Scientist: The target is a bacterial molybdopterin synthase catalytic subunit: MDRVTSHKSRTTIRSSKEPSPSKKKEVRRTRDTDFFKITSQKIKIEEVIRKVFDAEAGALVVFIGTVRKTSRGREIKYLEYEAYKEMALKEFRKIAKVIKESWNIRRLAIVHRLGKLNLGEASVLIAVSAPHRKEAYQASRYIIEKLKQSIPIWKKEVWEGGEEWIQGS

The starting design is a 71-residue minibinder: MKVILDREEAKRLLDYAEAAFGFNDEISEERRLEAARKFNAMLDPYREKYGSIKDVARNSEGEVVLEFRKR

The predicted pose of the binder on its target:
Amino acid sequence: MDRVTSHKSRTTIRSSKEPSPSKKKEVRRTRDTDFFKITSQKIKIEEVIRKVFDAEAGALVVFIGTVRKTSRGREIKYLEYEAYKEMALKEFRKIAKVIKESWNIRRLAIVHRLGKLNLGEASVLIAVSAPHRKEAYQASRYIIEKLKQSIPIWKKEVWEGGEEWIQGS
Amino acid sequence: MKVILDREEAKRLLDYAEAAFGFNDEISEERRLEAARKFNAMLDPYREKYGSIKDVARNSEGEVVLEFRKR
């Protein structure tokens, strides 16, 4: 009951706290423009792509990572992905913040699959929409590169003669 | 199956995870790869005993919990 009143009476922002991008606490969250999912189920590619449709977007870029038959000189039977999900979702949000500060994009989706994946199955789908293709390409490339560098999702490669855990997605 | 890590093991695992996978430009690629190797090395005994990890999570008390997939 008193939350509203005390909330308003104490919001005087000192001048040293003048604007950073993170100052927009009362702003309606733009998370409705971001779709992040980590799932053990097959990625529903068309459904994810639809998440980034936007009337103000003239470009939509999609990246799909798939399981290759060959890796490190071996014929792969399948992959298995593990994750630290809470940390992965936090990293997705950090990536989204950077690209929205760097480029004029509209919507973003990042979906990563966990568990056992057979050859040709999609492990990750990244989709970005933007007014024009340049921004869409730049943002999507940034996302792809950051996911390869710093995401707590790792994989086991399984082949006829063995298996090995490999860092990175 | 779930396993709760003791405090020191949990801290070390999370520190390796942050160094390996965290969004930090200050860490060299070499250090990131080493942290990832150590992170996975800590998980290997559990994978041997219980199988693939479904998630690394925190419970309501802040403890680190390893959850395993059913085999």
């Amino acid at each position: 009951m008193d939350r509203v009143t005390s909330h308003k009476s104490r919001t005087t922002i000192r001048s040293s706290k003048e604007p950073s991008p993170s100052k927009k606490k009362e702003v309606r969250r733009t998370r409705d423009t971001d779709f992040f999912k980590i799932t053990s189920q097959k990625i529903k590619i068309e459904e994810v792509i639809r998440k980034v449709f936007d009337a103000e977007a003239g470009a939509l870029v999609v990246f799909i990572g798939t399981v290759r038959k060959t890796s490190r000189g071996r014929e792969i039977k399948y992959l298995e992905y593990e994750a630290y999900k809470e940390m992965a979702l936090k990293e997705f949000r950090k990536i989204a913040k950077v690209i929205k500060e760097s480029w004029n994009i509209r919507r973003l989706a990042i979906v990563h699959r966990l568990g056992k994946l057979n050859l040709g199955e999609a492990s990750v789908l990244i989709a970005v929409s933007a007014p024009h293709r340049k921004e869409a390409y730049q943002a999507s490339r940034y996302i792809i590169e950051k996911l390869k560098q710093s995401i707590p999702i790792w994989k086991k490669e399984v082949w006829e003669g063995g298996e090995e855990w490999i860092q990175g997605s | 199956m779930k396993v709760i890590l003791d405090r020191e093991e949990a801290k070390r695992l999370l520190d390796y995870a942050e160094a390996a996978f965290g969004f930090n430009d200050e860490i060299s690629e070499e250090r990131r790869l080493e942290a990832a190797r150590k992170f996975n090395a800590m998980l290997d005994p559990y994978r041997e005993k219980y199988g693939s990890i479904k998630d690394v999570a925190r419970n309501s008390e802040g403890e680190v919990v390893l959850e395993f997939r059913k085999r």

Where do the two meet?

Colleague: The binder's first two helices lie against target residues including Tyr84, Pro152, Trp154 and Trp165. Its second strand and the preceding loop hydrogen-bond along the target from Glu80 to Lys85. All structures and binding outcomes here are model predictions, and experiments might show something different.

Scientist: What does mutating the binder's isoleucine 53 to threonine do?

Colleague: This loop residue rests against target Glu82 and makes a backbone hydrogen bond to it. The variant ranks lower than the starting design and cannot be placed reliably on the target. Threonine has the same backbone groups, so the larger, nonpolar isoleucine may be what holds the loop in position.

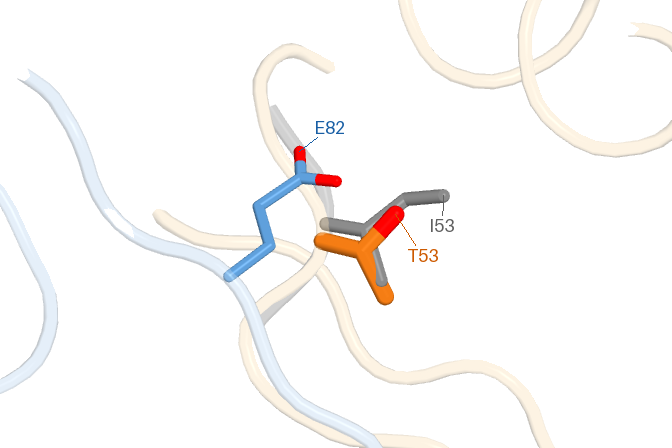
Isoleucine 53 to threonine beside target Glu82, with the old side chain gray, the new one orange and target residues blue. Dashes in these pictures mark polar contacts in a single prediction; the text follows the consensus of the predictions, so the two can differ.

Scientist: And asparagine 40 to histidine?

Colleague: Binder Asn40, in helix 2, only grazes target Trp154. Predicted binding is stronger with histidine, making this the best design so far. His40 lies against both Trp154 and Trp165 of the target, probably because its flat ring offers the tryptophans more surface than a short amide does.

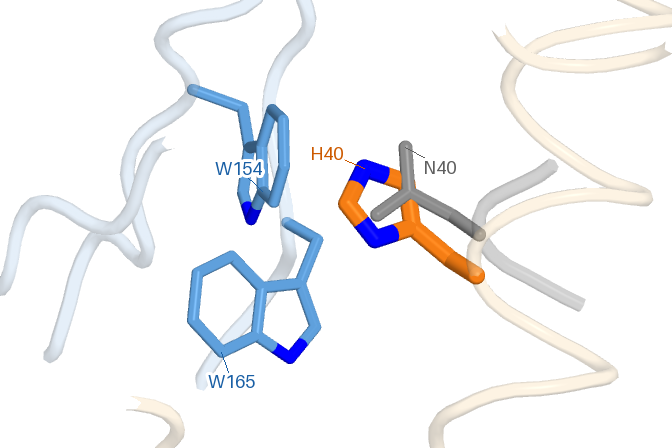
Asparagine 40 to histidine, with target Trp154 and Trp165.

Scientist: How about lysine 54 to alanine?

Colleague: Lys54, on the binder's second strand, has only marginal contact with target Ala83, Lys85 and Leu114. The variant ranks about level with the best design so far, and lysine stays. Alanine skims the same residues, while binder Arg69 gains contact with target Gly115. The lysine side chain seems to contribute little.

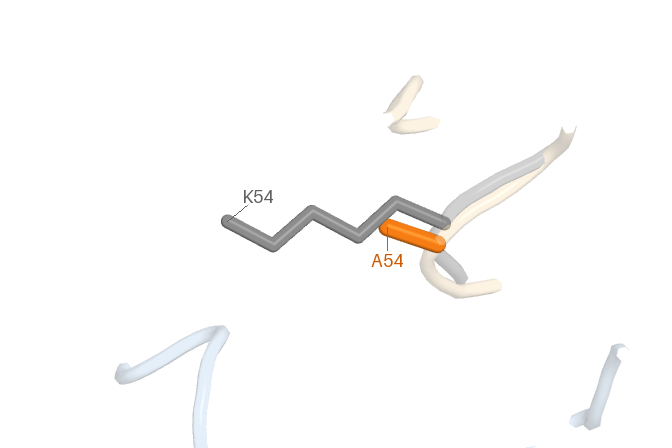
Lysine 54 to alanine, with no target residue near enough to draw.

Scientist: What if isoleucine 53 to threonine comes with aspartate 55 to arginine?

Colleague: Binder Ile53 holds target Glu82, and Asp55, in strand 2, sits against target Lys85 and hydrogen-bonds to its backbone. The pair underperforms badly in silico, with no dependable pose. Threonine alone costs less, which suggests that arginine adds harm, perhaps by putting a positive charge beside that lysine.

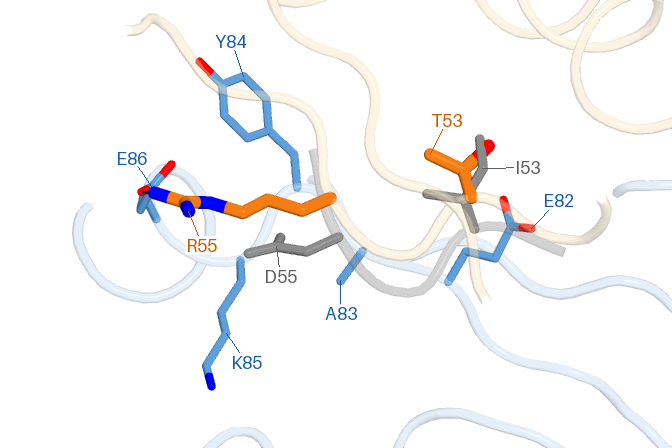
Isoleucine 53 to threonine and aspartate 55 to arginine, along target Glu82 to Glu86.

Scientist: What happens with arginine 69 to isoleucine?

Colleague: Arg69, in a binder loop, hydrogen-bonds to target Ser40. Predicted affinity is lower after the mutation. Ile69 touches target Leu114 instead; binder Arg47 gains packing against target Glu82, and binder Phe23 loses contact with target Ile95. The new nonpolar contact apparently does not repay the lost hydrogen bond.

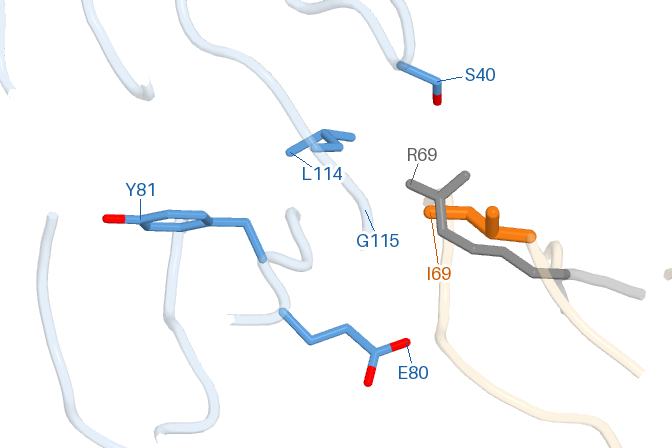
Arginine 69 to isoleucine, near target Ser40, Leu114 and Gly115.

Scientist: And alanine 17 to glutamine with phenylalanine 23 to arginine?

Colleague: Ala17, in binder helix 1, scarcely reaches target Tyr84 and Met87. Phe23, in the following loop, lies against target Glu91, Lys94, Ile95 and Lys146. This variant is superior by the score, so both mutations join His40 in the best design so far.

Gln17 now rests on target Tyr84. Arg23 forms a salt bridge with target Glu91 and a hydrogen bond with target Ser150, although it is close to the positive Lys146. Binder Val56 also gains target Trp154, while binder Phe21 loses target Ile151. A polar residue at 23 may suit this largely charged patch, but neither mutation can be credited alone.

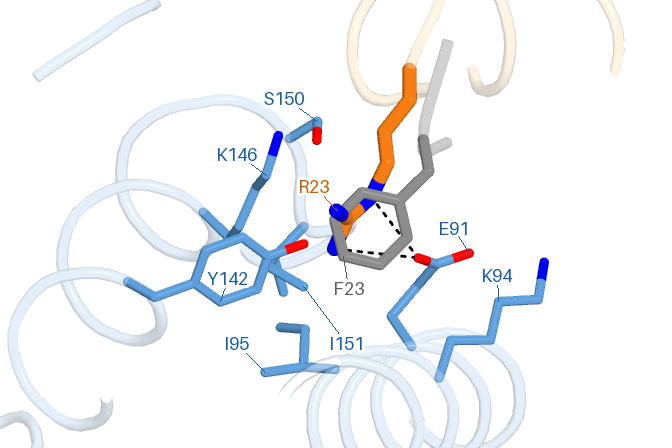
Phenylalanine 23 to arginine, near target Glu91, Lys146 and Ser150.

Scientist: What about leucine 14 to phenylalanine?

Colleague: At this stage Leu14, in binder helix 1, only brushes target Tyr84. Predicted binding is weaker with phenylalanine. The ring reaches target Met87, but binder Gln17 loses its contact with Tyr84, so the added bulk may disturb its neighbor one helical turn away.

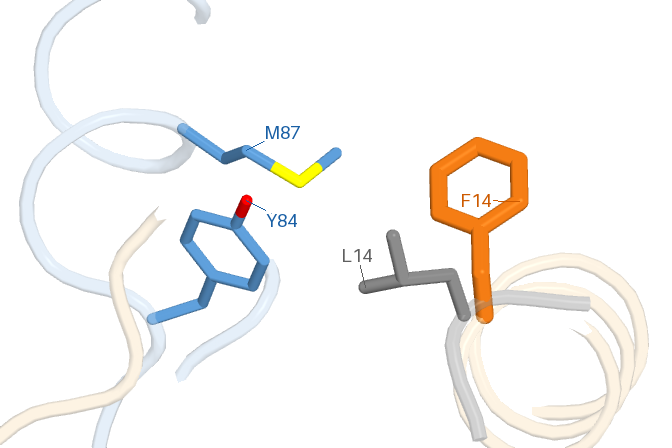
Leucine 14 to phenylalanine, with target Tyr84 and Met87.

Scientist: How does glutamine 17 to glutamate fare with arginine 23 to glutamine?

Colleague: Binder Gln17 touches target Tyr84, and Arg23 engages target Glu91, Lys146 and Ser150. Predicted affinity is essentially unchanged, and neither mutation is kept. Glu17 still meets Tyr84, while Gln23 lies against Glu91 and hydrogen-bonds to it. The salt bridge appears dispensable, possibly because giving it up also removes the repulsion from Lys146.

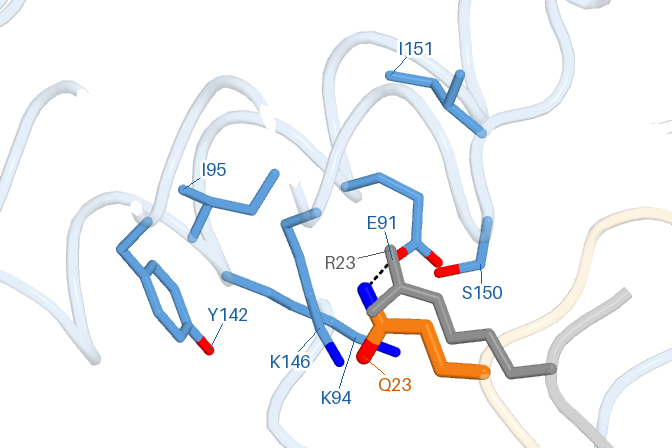
Arginine 23 to glutamine, near target Glu91, Lys146 and Ser150.

Scientist: And phenylalanine 21 to tyrosine with phenylalanine 39 to methionine?

Colleague: Phe21, in binder helix 1, contacts target Pro152, Trp154 and Gln167, and Phe39 meets the same tryptophan from helix 2. The variant performs about equally in silico, so both phenylalanines remain. Tyr21 keeps Trp154 and Gln167, loses Pro152 and makes a backbone-to-backbone hydrogen bond with target Ile151. Met39 still touches Trp154. Both replacements are probably large enough to keep that ring covered.

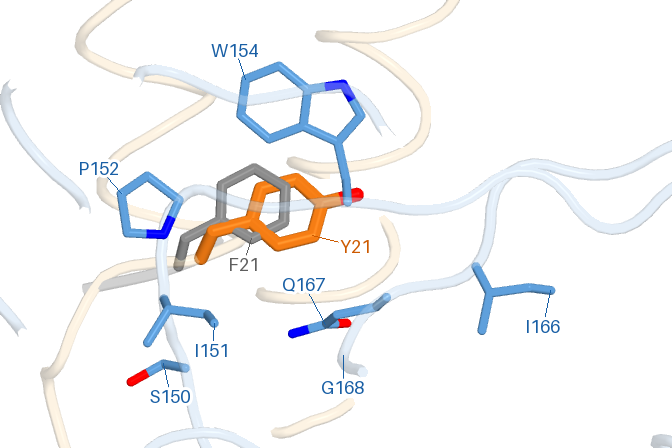
Phenylalanine 21 to tyrosine, near target Ile151, Pro152, Trp154 and Gln167.

Scientist: What comes of arginine 32 to proline with aspartate 55 to tyrosine?

Colleague: Arg32, in binder helix 2, hardly contacts target Gln149, whereas Asp55 bonds to the backbone of target Lys85. This variant ranks far lower, and its placement is uncertain. Proline could break the helix, and tyrosine removes a small acidic group from beside the lysine. Either might be responsible.

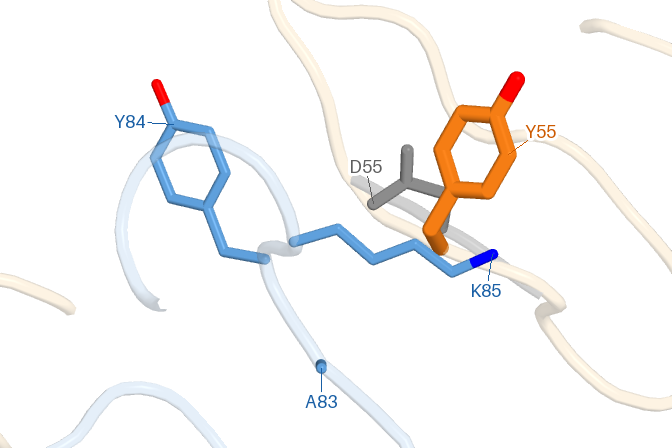
Aspartate 55 to tyrosine, overlaid on the earlier design's pose, with target Ala83, Tyr84 and Lys85.

Scientist: What about arginine 47 to asparagine?

Colleague: From binder helix 2, Arg47 forms a salt bridge with target Glu82 and leans on target Trp165. Predicted binding is much weaker with asparagine, and no trustworthy pose emerges. A short, neutral side chain presumably can neither pair with the charge nor stretch along the ring.

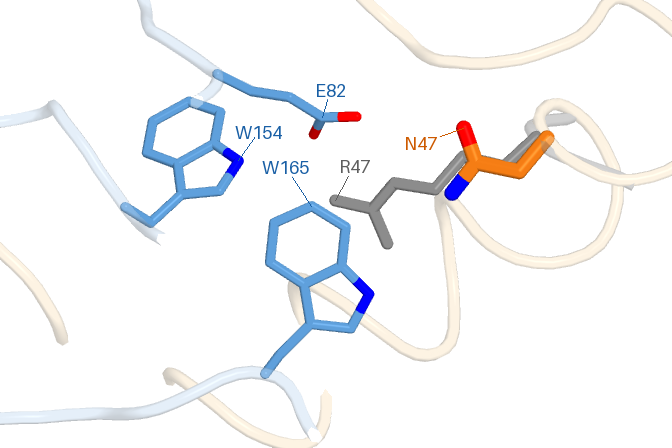
Arginine 47 to asparagine, overlaid on the earlier design's pose, with target Glu82, Trp154 and Trp165.

Scientist: And histidine 40 to glutamine with arginine 69 to leucine?

Colleague: Binder His40 contacts target Trp154 and Trp165, and Arg69 bonds to target Ser40. By the score, the variant is far inferior. Gln40 still reaches both tryptophans, but Leu69 has no consistent partner. The lost hydrogen bond may matter, as with isoleucine there, though the contacts alone do not explain so large a drop.

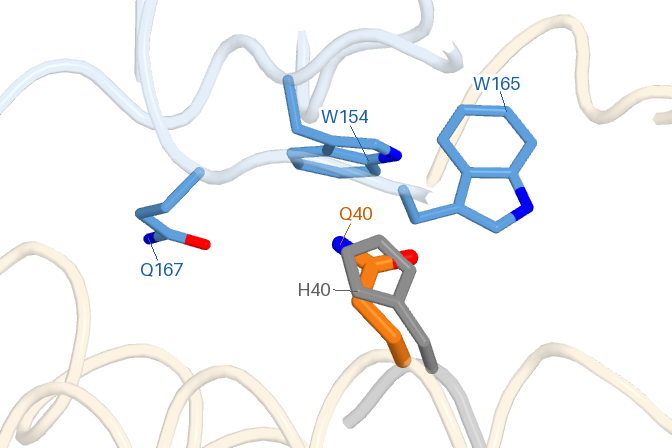
Histidine 40 to glutamine, with target Trp154, Trp165 and Gln167.

Scientist: What does histidine 40 to alanine do?

Colleague: This removes the binder ring that lies against target Trp154 and Trp165. Predicted affinity is much lower, and the binder has no well-defined position. A methyl group is probably too small to reach across the two tryptophans.

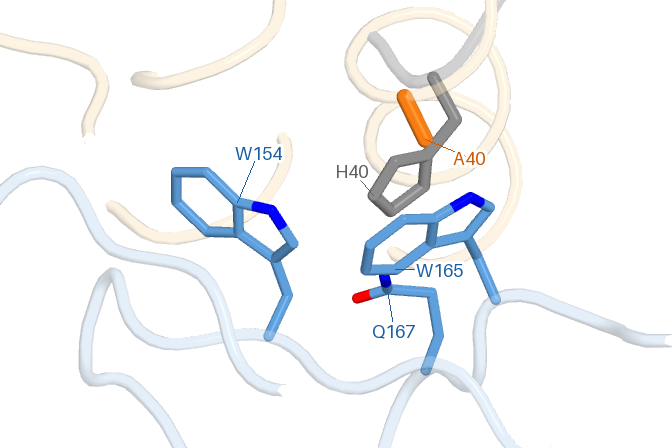
Histidine 40 to alanine, overlaid on the earlier design's pose, with target Trp154, Trp165 and Gln167.

Scientist: How about phenylalanine 21 to lysine with isoleucine 53 to tyrosine?

Colleague: Binder Phe21 sits among target Pro152, Trp154 and Gln167, and Ile53 adjoins target Glu82. The variant underperforms by a wide margin in silico, leaving no reliable contacts to inspect. Lysine may bury a charge in a mostly nonpolar patch, and tyrosine may not fit the loop, but their effects cannot be separated.

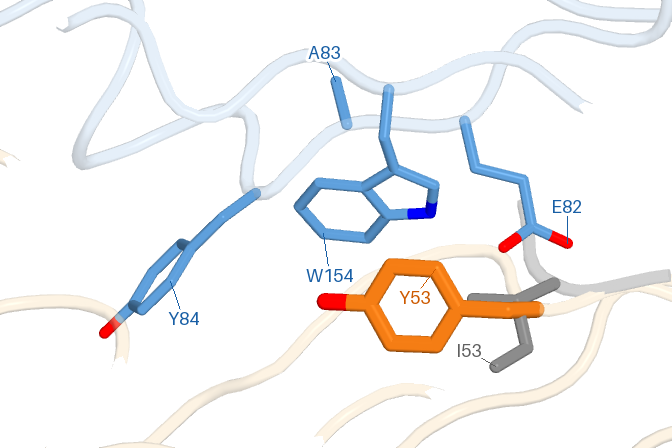
Isoleucine 53 to tyrosine, with target Glu82, Ala83, Tyr84 and Trp154.

Scientist: And glutamine 17 to methionine with glycine 22 to isoleucine?

Colleague: Both are in binder helix 1, where Gln17 touches target Tyr84 and Gly22 just skims target Ser150. The variant ranks higher and becomes the best design so far. Met17 spans target Tyr84, Pro152 and Trp154. Ile22 nestles against target Met87 and Pro152 and makes a backbone hydrogen bond to Ser150. The binder shifts, and its Phe21 leaves Pro152. Together, the two side chains likely bury more nonpolar surface.

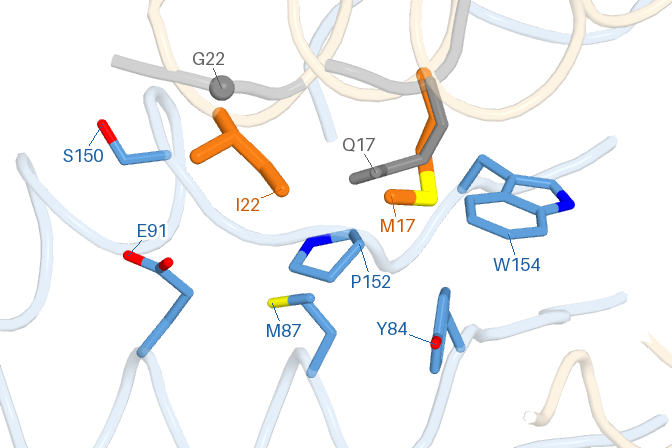
Glutamine 17 to methionine and glycine 22 to isoleucine, near target Tyr84, Met87, Ser150, Pro152 and Trp154.

Scientist: What happens with alanine 57 to phenylalanine?

Colleague: Ala57, in binder strand 2, makes only glancing contact with target Tyr84. Predicted binding is about the same, and alanine stays. Although the pose moves, phenylalanine also just grazes Tyr84, suggesting that extra bulk finds little to engage here.

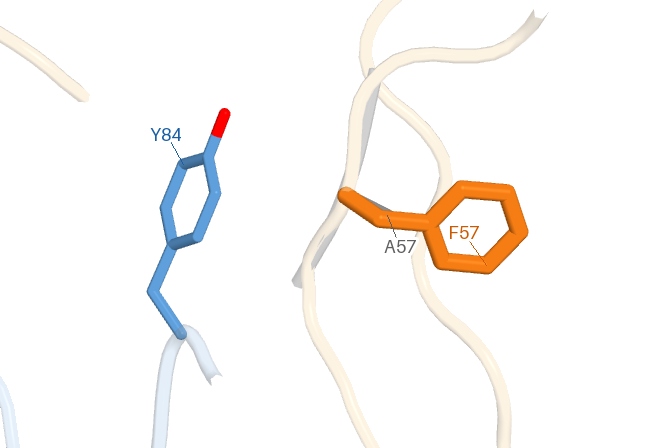
Alanine 57 to phenylalanine, beside target Tyr84.

Scientist: Which design is best overall?

Colleague: The one carrying Met17, Ile22, Arg23 and His40: MKVILDREEAKRLLDYMEAAFIRNDEISEERRLEAARKFHAMLDPYREKYGSIKDVARNSEGEVVLEFRKR

It ranks far higher than the start, and its interface is predicted with confidence.

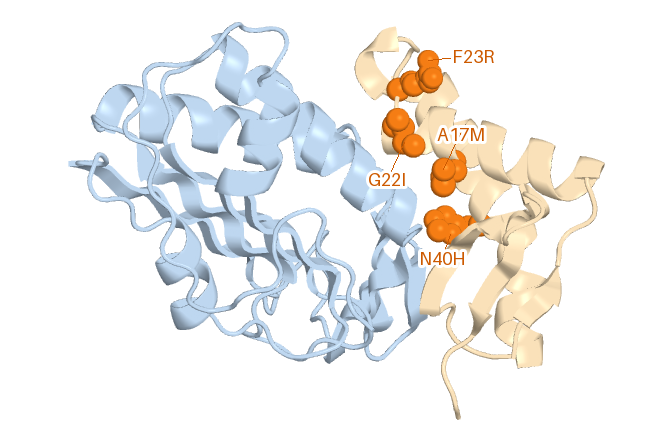
The final complex, with the target pale blue, the binder pale orange and side chains that differ from the start as orange spheres.

Scientist: So what does this target want from a binder?

Colleague: The predictions favor sizable nonpolar side chains over target Tyr84, Met87, Pro152 and Trp154, supplied by binder Met17, Ile22, Phe21, Phe39 and Val56. Tyrosine at 21 with methionine at 39 is tolerated. They also favor histidine at binder position 40, against both target tryptophans, and a long, positive arginine at 47, beside target Glu82.

Along the target's Glu80 to Lys85 stretch, they favor keeping binder Ile53 and Asp55, and nearby, Arg69 for its bond to target Ser40. Binder positions 54 and 57 look more permissive, as does 23, whose arginine is no longer among the final interface contacts.

The changes to avoid in the binder are alanine at 40, asparagine at 47, threonine at 53, phenylalanine at 14 and aliphatic residues at 69. Lysine at 21, proline at 32, glutamine at 40, tyrosine at 53 and bulky residues at 55 are also suspect, though that evidence comes only from paired mutations.